# Designing a minibinder against a bacterial ester cyclase

The target is a bacterial ester cyclase.

Target sequence: MSASQQQHTSQTELNKQIVRRFVEEVWNAGKLDVADELLAPNYIEHPSTPDESRPEEPTGPDGMKQFIKMFRGSFPDMEFTIERILAEGDEVAVHLTGRGTHLGELRGLPPTGKRVTIGGAAIHRLEQGKIMETYQVVDRLSLREQLGAPQMGDIDVE

Starting binder sequence: MKKEELLNEIEDFLKEFGIEYTEDDEKAFKKYASEFEDGSSIENLLDIVNSLAIKTFRDSDNLVEKYRKYQSFFPEIFEKFGDLLR

Structure prediction before any mutation:
Amino acid sequence: MSASQQQHTSQTELNKQIVRRFVEEVWNAGKLDVADELLAPNYIEHPSTPDESRPEEPTGPDGMKQFIKMFRGSFPDMEFTIERILAEGDEVAVHLTGRGTHLGELRGLPPTGKRVTIGGAAIHRLEQGKIMETYQVVDRLSLREQLGAPQMGDIDVE
Amino acid sequence: MKKEELLNEIEDFLKEFGIEYTEDDEKAFKKYASEFEDGSSIENLLDIVNSLAIKTFRDSDNLVEKYRKYQSFFPEIFEKFGDLLR
Repeated sequence: MSASQQQHTSQTELNKQIVRRFVEEVWNAGKLDVADELLAPNYIEHPSTPDESRPEEPTGPDGMKQFIKMFRGSFPDMEFTIERILAEGDEVAVHLTGRGTHLGELRGLPPTGKRVTIGGAAIHRLEQGKIMETYQVVDRLSLREQLGAPQMGDIDVE
Repeated sequence: MKKEELLNEIEDFLKEFGIEYTEDDEKAFKKYASEFEDGSSIENLLDIVNSLAIKTFRDSDNLVEKYRKYQSFFPEIFEKFGDLLR
């Protein structure tokens, strides 16, 4: 029966499981080496808007690990909650709520000590059990308002 | 004239995307649209579009379809209005 049950587990369920591990183990728990297991070597995270003035996006597992490490430094108690997770074909979409306290420097903004709650969404495309690319959007307006920051375009929590 | 056309495209997109938003959200959109017309960059306006889209994603059983529609919007307006998006 166990082999039969495994034969009926859909690829979409397996893909959702990979994305859940990326959120829970890598982002939430800070187990950055797990990213090597979950992300393809040629992984790309795309910008939320096509804007040439933005810094280069993270690429590969090493690029993502450095980005996550930096973001966790700004919000050491950060935690993402998966509100919804849906899969279709080789893609997984998530709606997330991120929470944390601004206790480290964030792209030039000194720590404010304020606690934030931020909405976001992402769609991941997977191949052969690894995440190949991510498109994401983050509620940067809400973040700036909660931090009391001026309307500078450089505060980014992606 | 080009700014007005861009603002119309954004408004049409928000309507087609099915954005439901509060009076406060609408007020913020109008404020940033006015600031853009007065010479400010479009970045704050795009940030509110993102904020509204995320709220719409929250309630959707068709999140993948919604996100794909959202993703296609900016390449289209960038091609038409690229000099205004910088």

All structures and binding outcomes here are computed predictions, with no experiment behind them.

## Y32L, S51N and S60Q

Problem: Binder Y32 rests on target L141, S51 hydrogen-bonds to target D139, and S60 grazes target R84. Is the Y32L/S51N/S60Q variant a weaker or stronger partner?

Solution: Weaker, the prediction suggests, so the starting design remains the template. No reliable pose emerges, leaving no contacts to explain why.

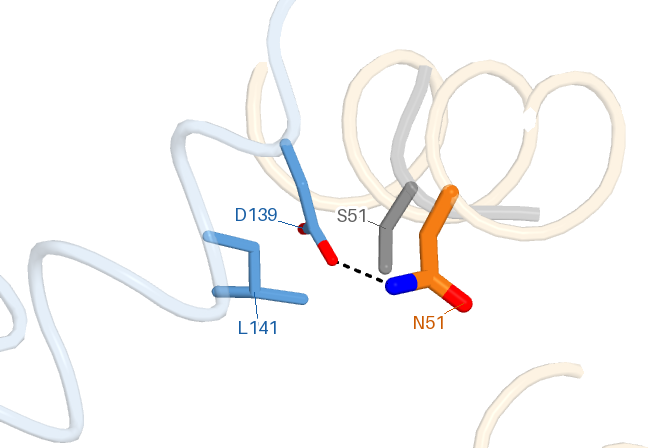
S51N beside target D139 and L141, with the old side chain gray, the new one orange and target residues blue. Throughout, dashed lines are the polar contacts of just the one model drawn; the description keeps to bonds found in a majority of the models.

## Y67F and L85F

Problem: In binder helix 4, Y67 lies against target I123 and Y135 and hydrogen-bonds to the Q136 backbone; binder L85 has no steady contact. How would Y67F with L85F change the interaction?

Solution: It is predicted to strengthen, and this variant becomes the template. F67 contacts target A121, A122, I123 and Y135, while F85 reaches target P50. Phenylalanine may suit these largely nonpolar patches, though neither swap is isolated.

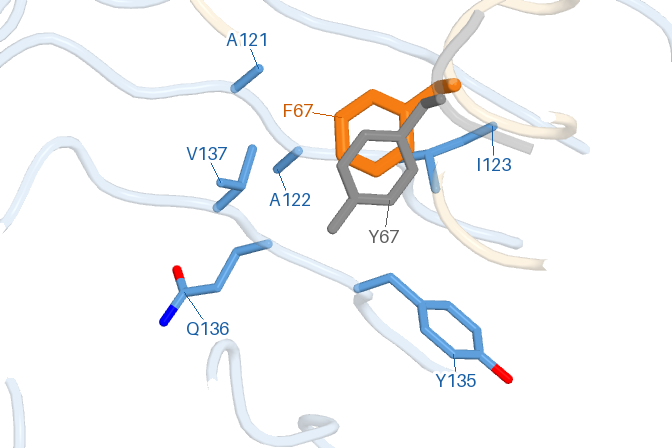
Y67F among target A121, A122, I123 and Y135.

## D47L, F57N and Q71L

Problem: Binder D47, in helix 3, forms salt bridges with target R140 and R144; F57 covers target A121 and V137, and Q71 meets target Y135. Do D47L, F57N and Q71L weaken the interaction?

Solution: Yes, the predicted interaction weakens greatly, and the template stays. There is no trustworthy pose, but removing both a charge partner and an aromatic contact is a plausible cause.

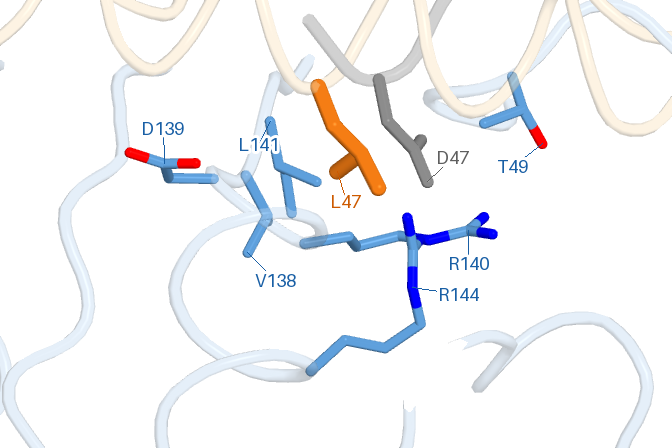
D47L, laid onto the earlier design's pose, near target R140, L141 and R144.

## S60T and F67Y

Problem: Binder loop residue S60 makes a backbone hydrogen bond with target R84, and F67 occupies the patch around target I123. In what direction, if any, would S60T with F67Y move binding?

Solution: Downward, by prediction, so the template stands. T60 keeps the bond and Y67 gains bonds to the target backbone at Y135 and Q136, but binder F85 leaves target P50. Burying a hydroxyl may cost more than its hydrogen bonds repay.

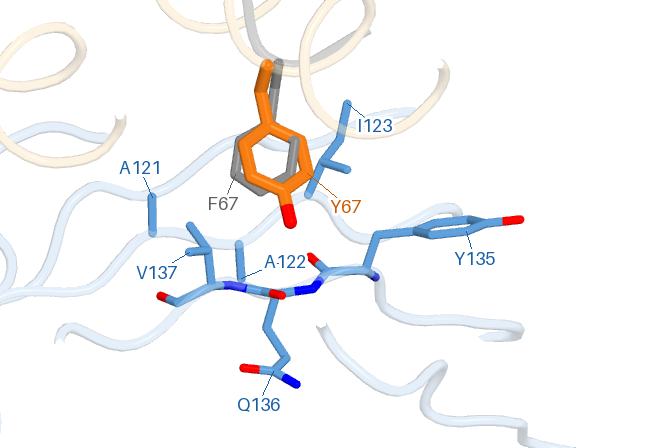
F67Y beside target I123, Y135 and Q136.

## R58H, R68M and Q71E

Problem: Binder R58 touches target H95 and makes a backbone hydrogen bond with target R84. R68 pairs with target E88 and E91, and Q71 meets target Y135. Is the R58H/R68M/Q71E variant worse at binding than the template?

Solution: Yes, it is predicted to be worse and is dropped. H58 keeps only target H95, M68 merely brushes target E91 and I123, and E71 stays on target Y135. Losing salt bridges while adding negative charge probably suits this acidic region poorly.

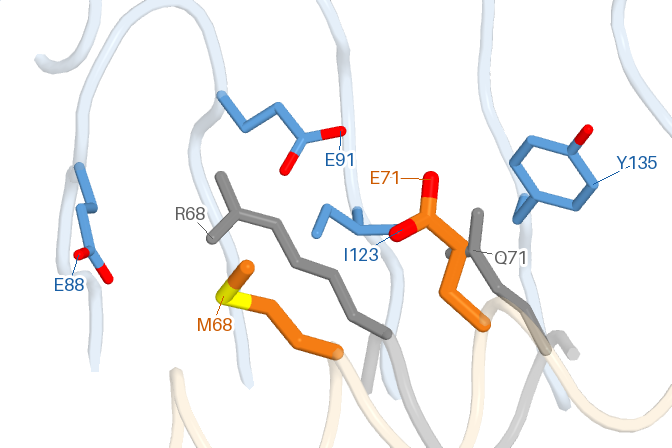
Q71E and R68M with target E88, E91, I123 and Y135.

## L46I, S60T and L63I

Problem: Binder L46 touches target P50, S60 bonds with target R84, and L63 sits on target strand residues L86, A93 and V94. Are L46I, S60T and L63I together a help, a hindrance, or neither?

Solution: A help to predicted binding, and all three carry forward. I46 shifts to target T49, T60 keeps the backbone bond, and I63 contacts target R84 and A93; binder F85 loses target P50. The branched side chains may fit better, but the contacts give no clear explanation.

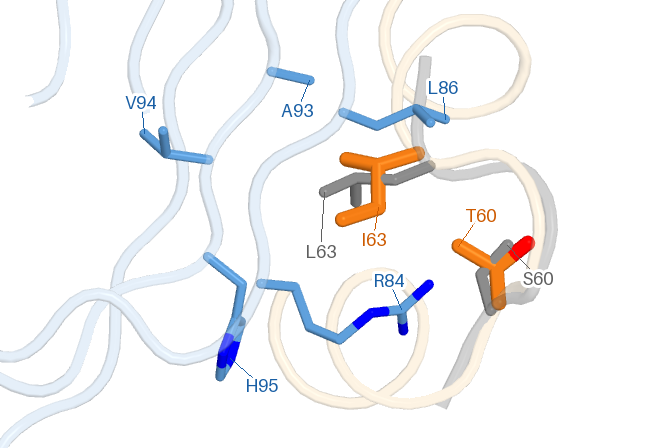
L63I and S60T near target R84, L86, A93 and V94.

## S51H

Problem: Binder S51, in helix 3, hydrogen-bonds to target loop residue D139. Is the S51H variant a weaker or stronger partner?

Solution: Stronger, as modelled, and it becomes the template. H51 keeps the bond and presses against target D139 and L141. Binder I63 also gains target V94 and H95, and V64 gains target A93. The ring probably adds contact surface while preserving serine's polar role.

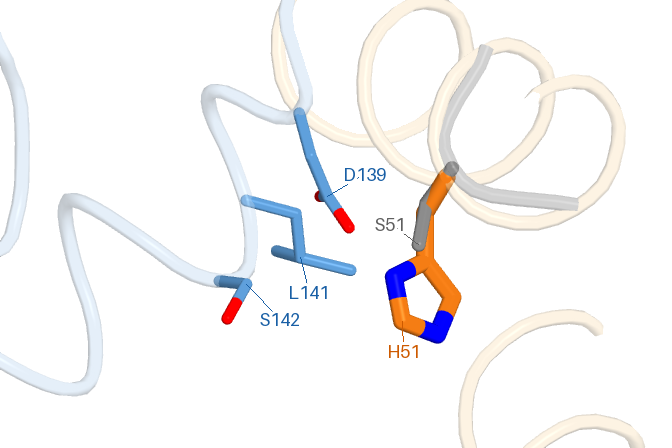
S51H beside target D139, L141 and S142.

## R68K and Q71P

Problem: In binder helix 4, R68 bridges target E88 and E91, and Q71 leans on target Y135. How would R68K with Q71P change the interaction?

Solution: It is predicted to weaken sharply, so the template stays. K68 touches target I123 and bridges only to E91, while P71 still meets target Y135. Binder I46 and I63 lose contacts too. Proline likely distorts the helix, compounding the lost salt bridge.

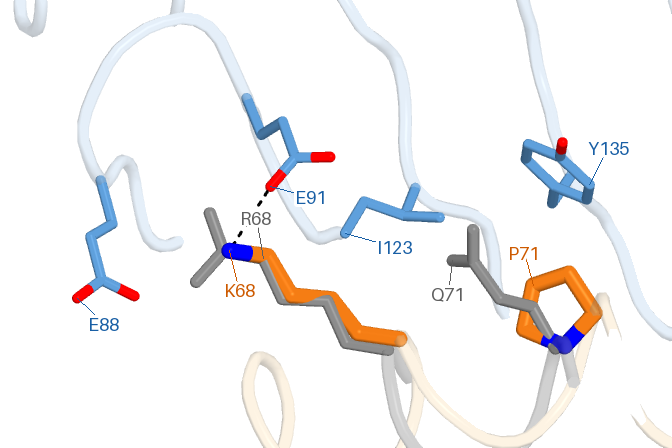
R68K and Q71P with target E88, E91, I123 and Y135.

## E43L

Problem: Binder E43, in helix 3, only skims target R140. Does E43L weaken the interaction?

Solution: No, the computed interaction is essentially unaffected, and the swap is not kept. L43 just grazes target D51 and G153, suggesting a peripheral position.

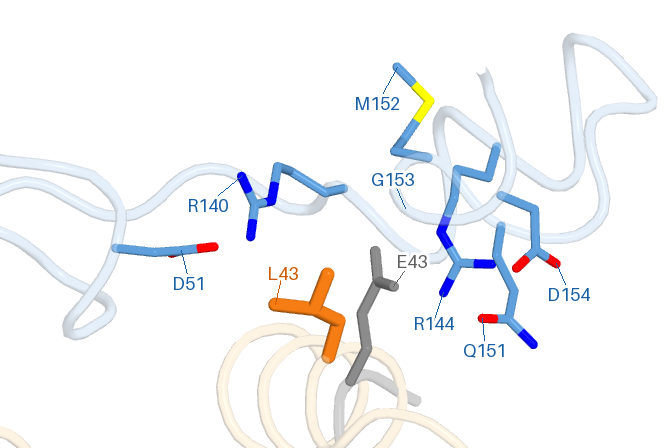
E43L near target D51, R140 and G153.

## I46S, I48Y and V64H

Problem: Binder I46 contacts target T49, I48 contacts target L141, and V64 lies on target L86, E88 and A93. In what direction, if any, would I46S, I48Y and V64H move binding?

Solution: Downward in the prediction, so none is kept. S46 moves to target P50, Y48 retains target L141, and H64 spreads further, bonding to the target L86 backbone. However, binder I63 loses target V94 and H95, perhaps displaced by its bulkier neighbor.

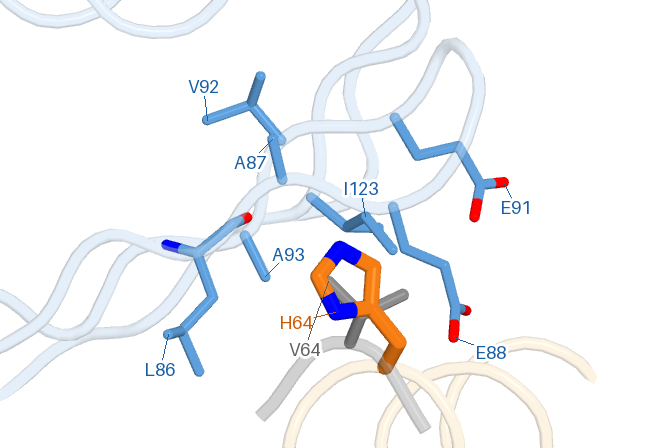
V64H among target L86, A87, E88, A93 and I123.

## A28L and E43L

Problem: Binder A28, in helix 2, has no lasting target contact, and E43 skims target R140. Is the A28L/E43L variant worse at binding than the template?

Solution: No, it is predicted to be equivalent, and the template stands. L28 scarcely reaches target L141 and L43 finds no steady partner, so the added nonpolar surface probably goes unused.

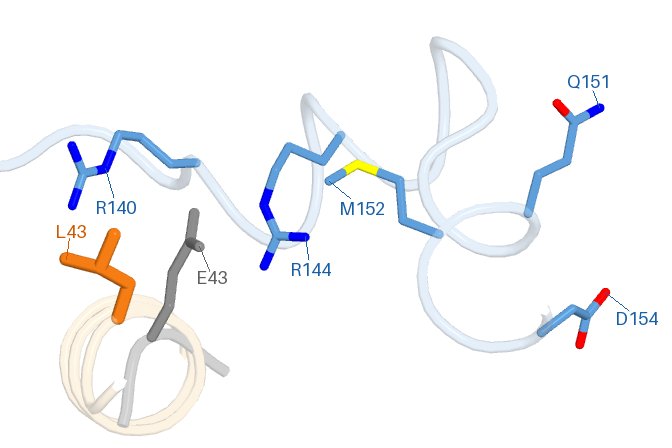
E43L with target R140, R144 and Q151.

## I48Y, Y70W and F78H

Problem: Binder I48, Y70 and F78 rest on target L141, V137 and P50, respectively. What is the verdict on I48Y, Y70W and F78H: help, hindrance, or neither?

Solution: A hindrance to modelled binding, so the variant is dropped. Y48 and H78 keep their partners, but W70 hardly meets target V137. Binder R58 loses its bond with target R84, and I63 loses target V94 and H95. The larger side chains may unseat the binder.

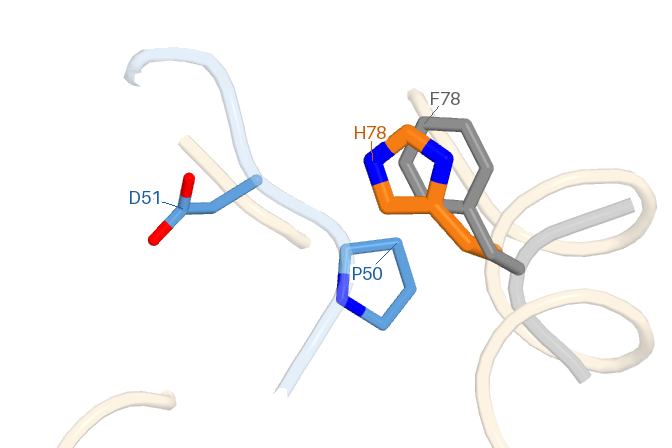
F78H beside target P50 and D51.

## T60A

Problem: Binder loop residue T60 makes a backbone hydrogen bond with target R84. Is the T60A variant a weaker or stronger partner?

Solution: Apparently neither, by prediction, and T60 stays. A60 makes the same bond, with some rearrangement nearby. Serine, threonine and alanine all support it, so the choice among them seems to matter little.

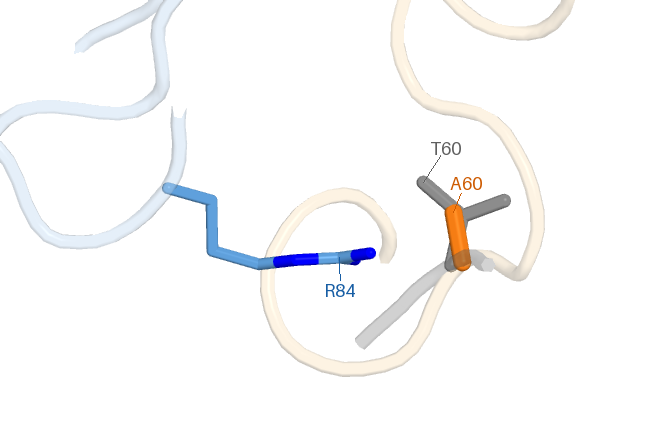
T60A beside target R84.

## E43L and P75K

Problem: Binder E43 skims target R140, while P75, in binder helix 4, has no steady target contact. How would E43L with P75K change the interaction?

Solution: It is expected to weaken, and the template stays. L43 brushes target T49 and K75 finds no partner, while binder D47 loses target L141 and V64 loses target A93. Since E43L alone is neutral, P75K is the likelier cause, perhaps by reshaping the helix.

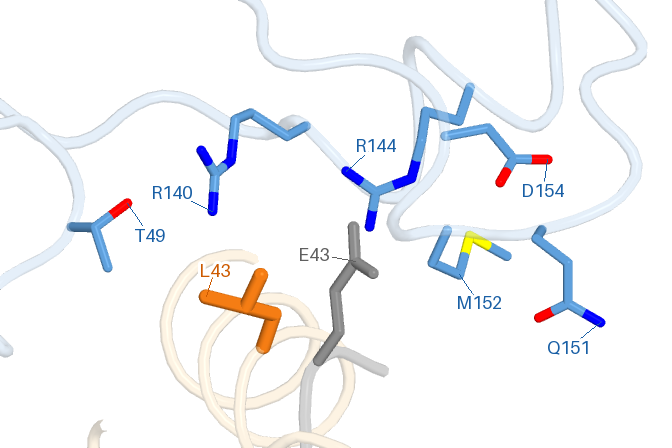
E43L near target T49, R140 and R144.

## E43D and Q71L

Problem: Binder E43 lightly touches target R140, and Q71 rests on target Y135. Does E43D with Q71L weaken the interaction?

Solution: Yes, it weakens the predicted interaction, so neither swap is kept. D43 has no steady contact, L71 still meets target Y135, and binder I46 loses target T49. These small changes do not clearly explain the decline.

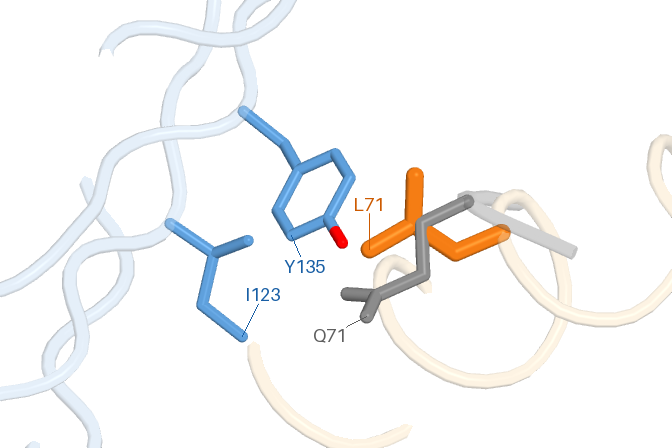
Q71L beside target I123 and Y135.

## H51S, F57I and F67Y

Problem: Binder H51 engages target D139 and L141, F57 covers target A121 and V137, and F67 spans target strand segments A121–I123 and Y135–V137. In what direction, if any, would H51S, F57I and F67Y move binding?

Solution: Steeply downward, as computed, and the template stands. S51 keeps only its hydrogen bond, I57 scarcely reaches target A121, and Y67 adds bonds to the target backbone. Binder R58, I63 and V64 also lose contacts. The lost packing probably outweighs the new polar bonds.

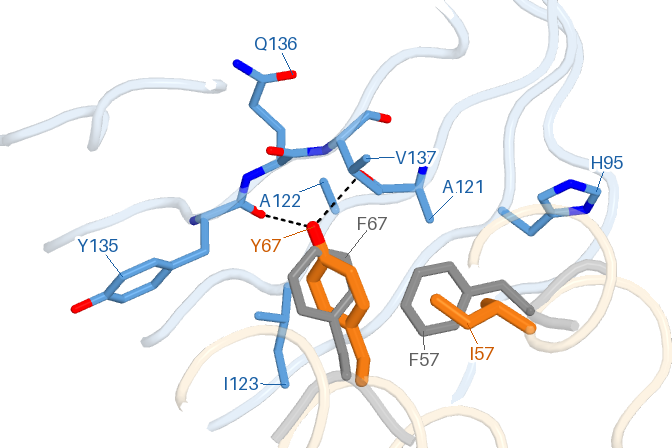
F67Y and F57I among target A121, I123, Y135 and V137.

## What this target wants from a binder

The best design carries L46I, S51H, S60T, L63I, Y67F and L85F. Its interface is confidently modelled, and it is predicted to bind far better than the start.

Final sequence: MKKEELLNEIEDFLKEFGIEYTEDDEKAFKKYASEFEDGSSIENLIDIVNHLAIKTFRDTDNIVEKFRKYQSFFPEIFEKFGDLFR

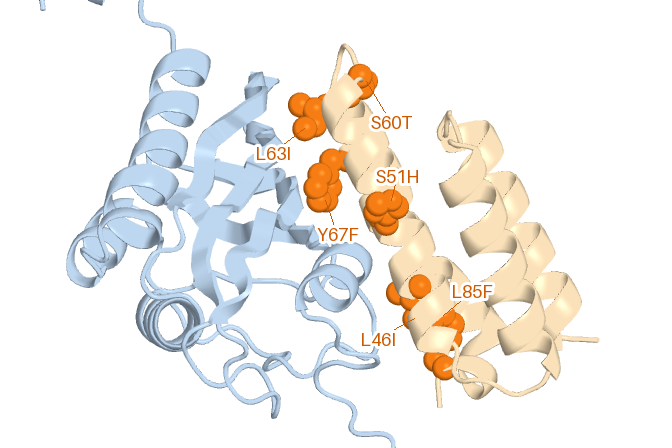
The final complex, with the target pale blue, the binder pale orange and side chains that differ from the start as orange spheres.

The predictions favor nonpolar packing on the target's strands, supplied by binder I54, F57, I63, V64 and F67. Around this core, they favor histidine at binder position 51 against target D139 and L141, an acid at 47 facing target R140 and R144, and arginine at 68 facing target E88 and E91. Of these, only H51 is supported by an isolated swap. Binder positions 28, 43 and 60 appear tolerant.

The predictions disfavor variants that remove those salt bridges, shrink binder F57, restore tyrosine at 67, enlarge 48, 64 or 70, or replace binder Q71 or P75, though each such swap comes with others. Extra hydrogen bonds do not appear to make up for disturbed packing.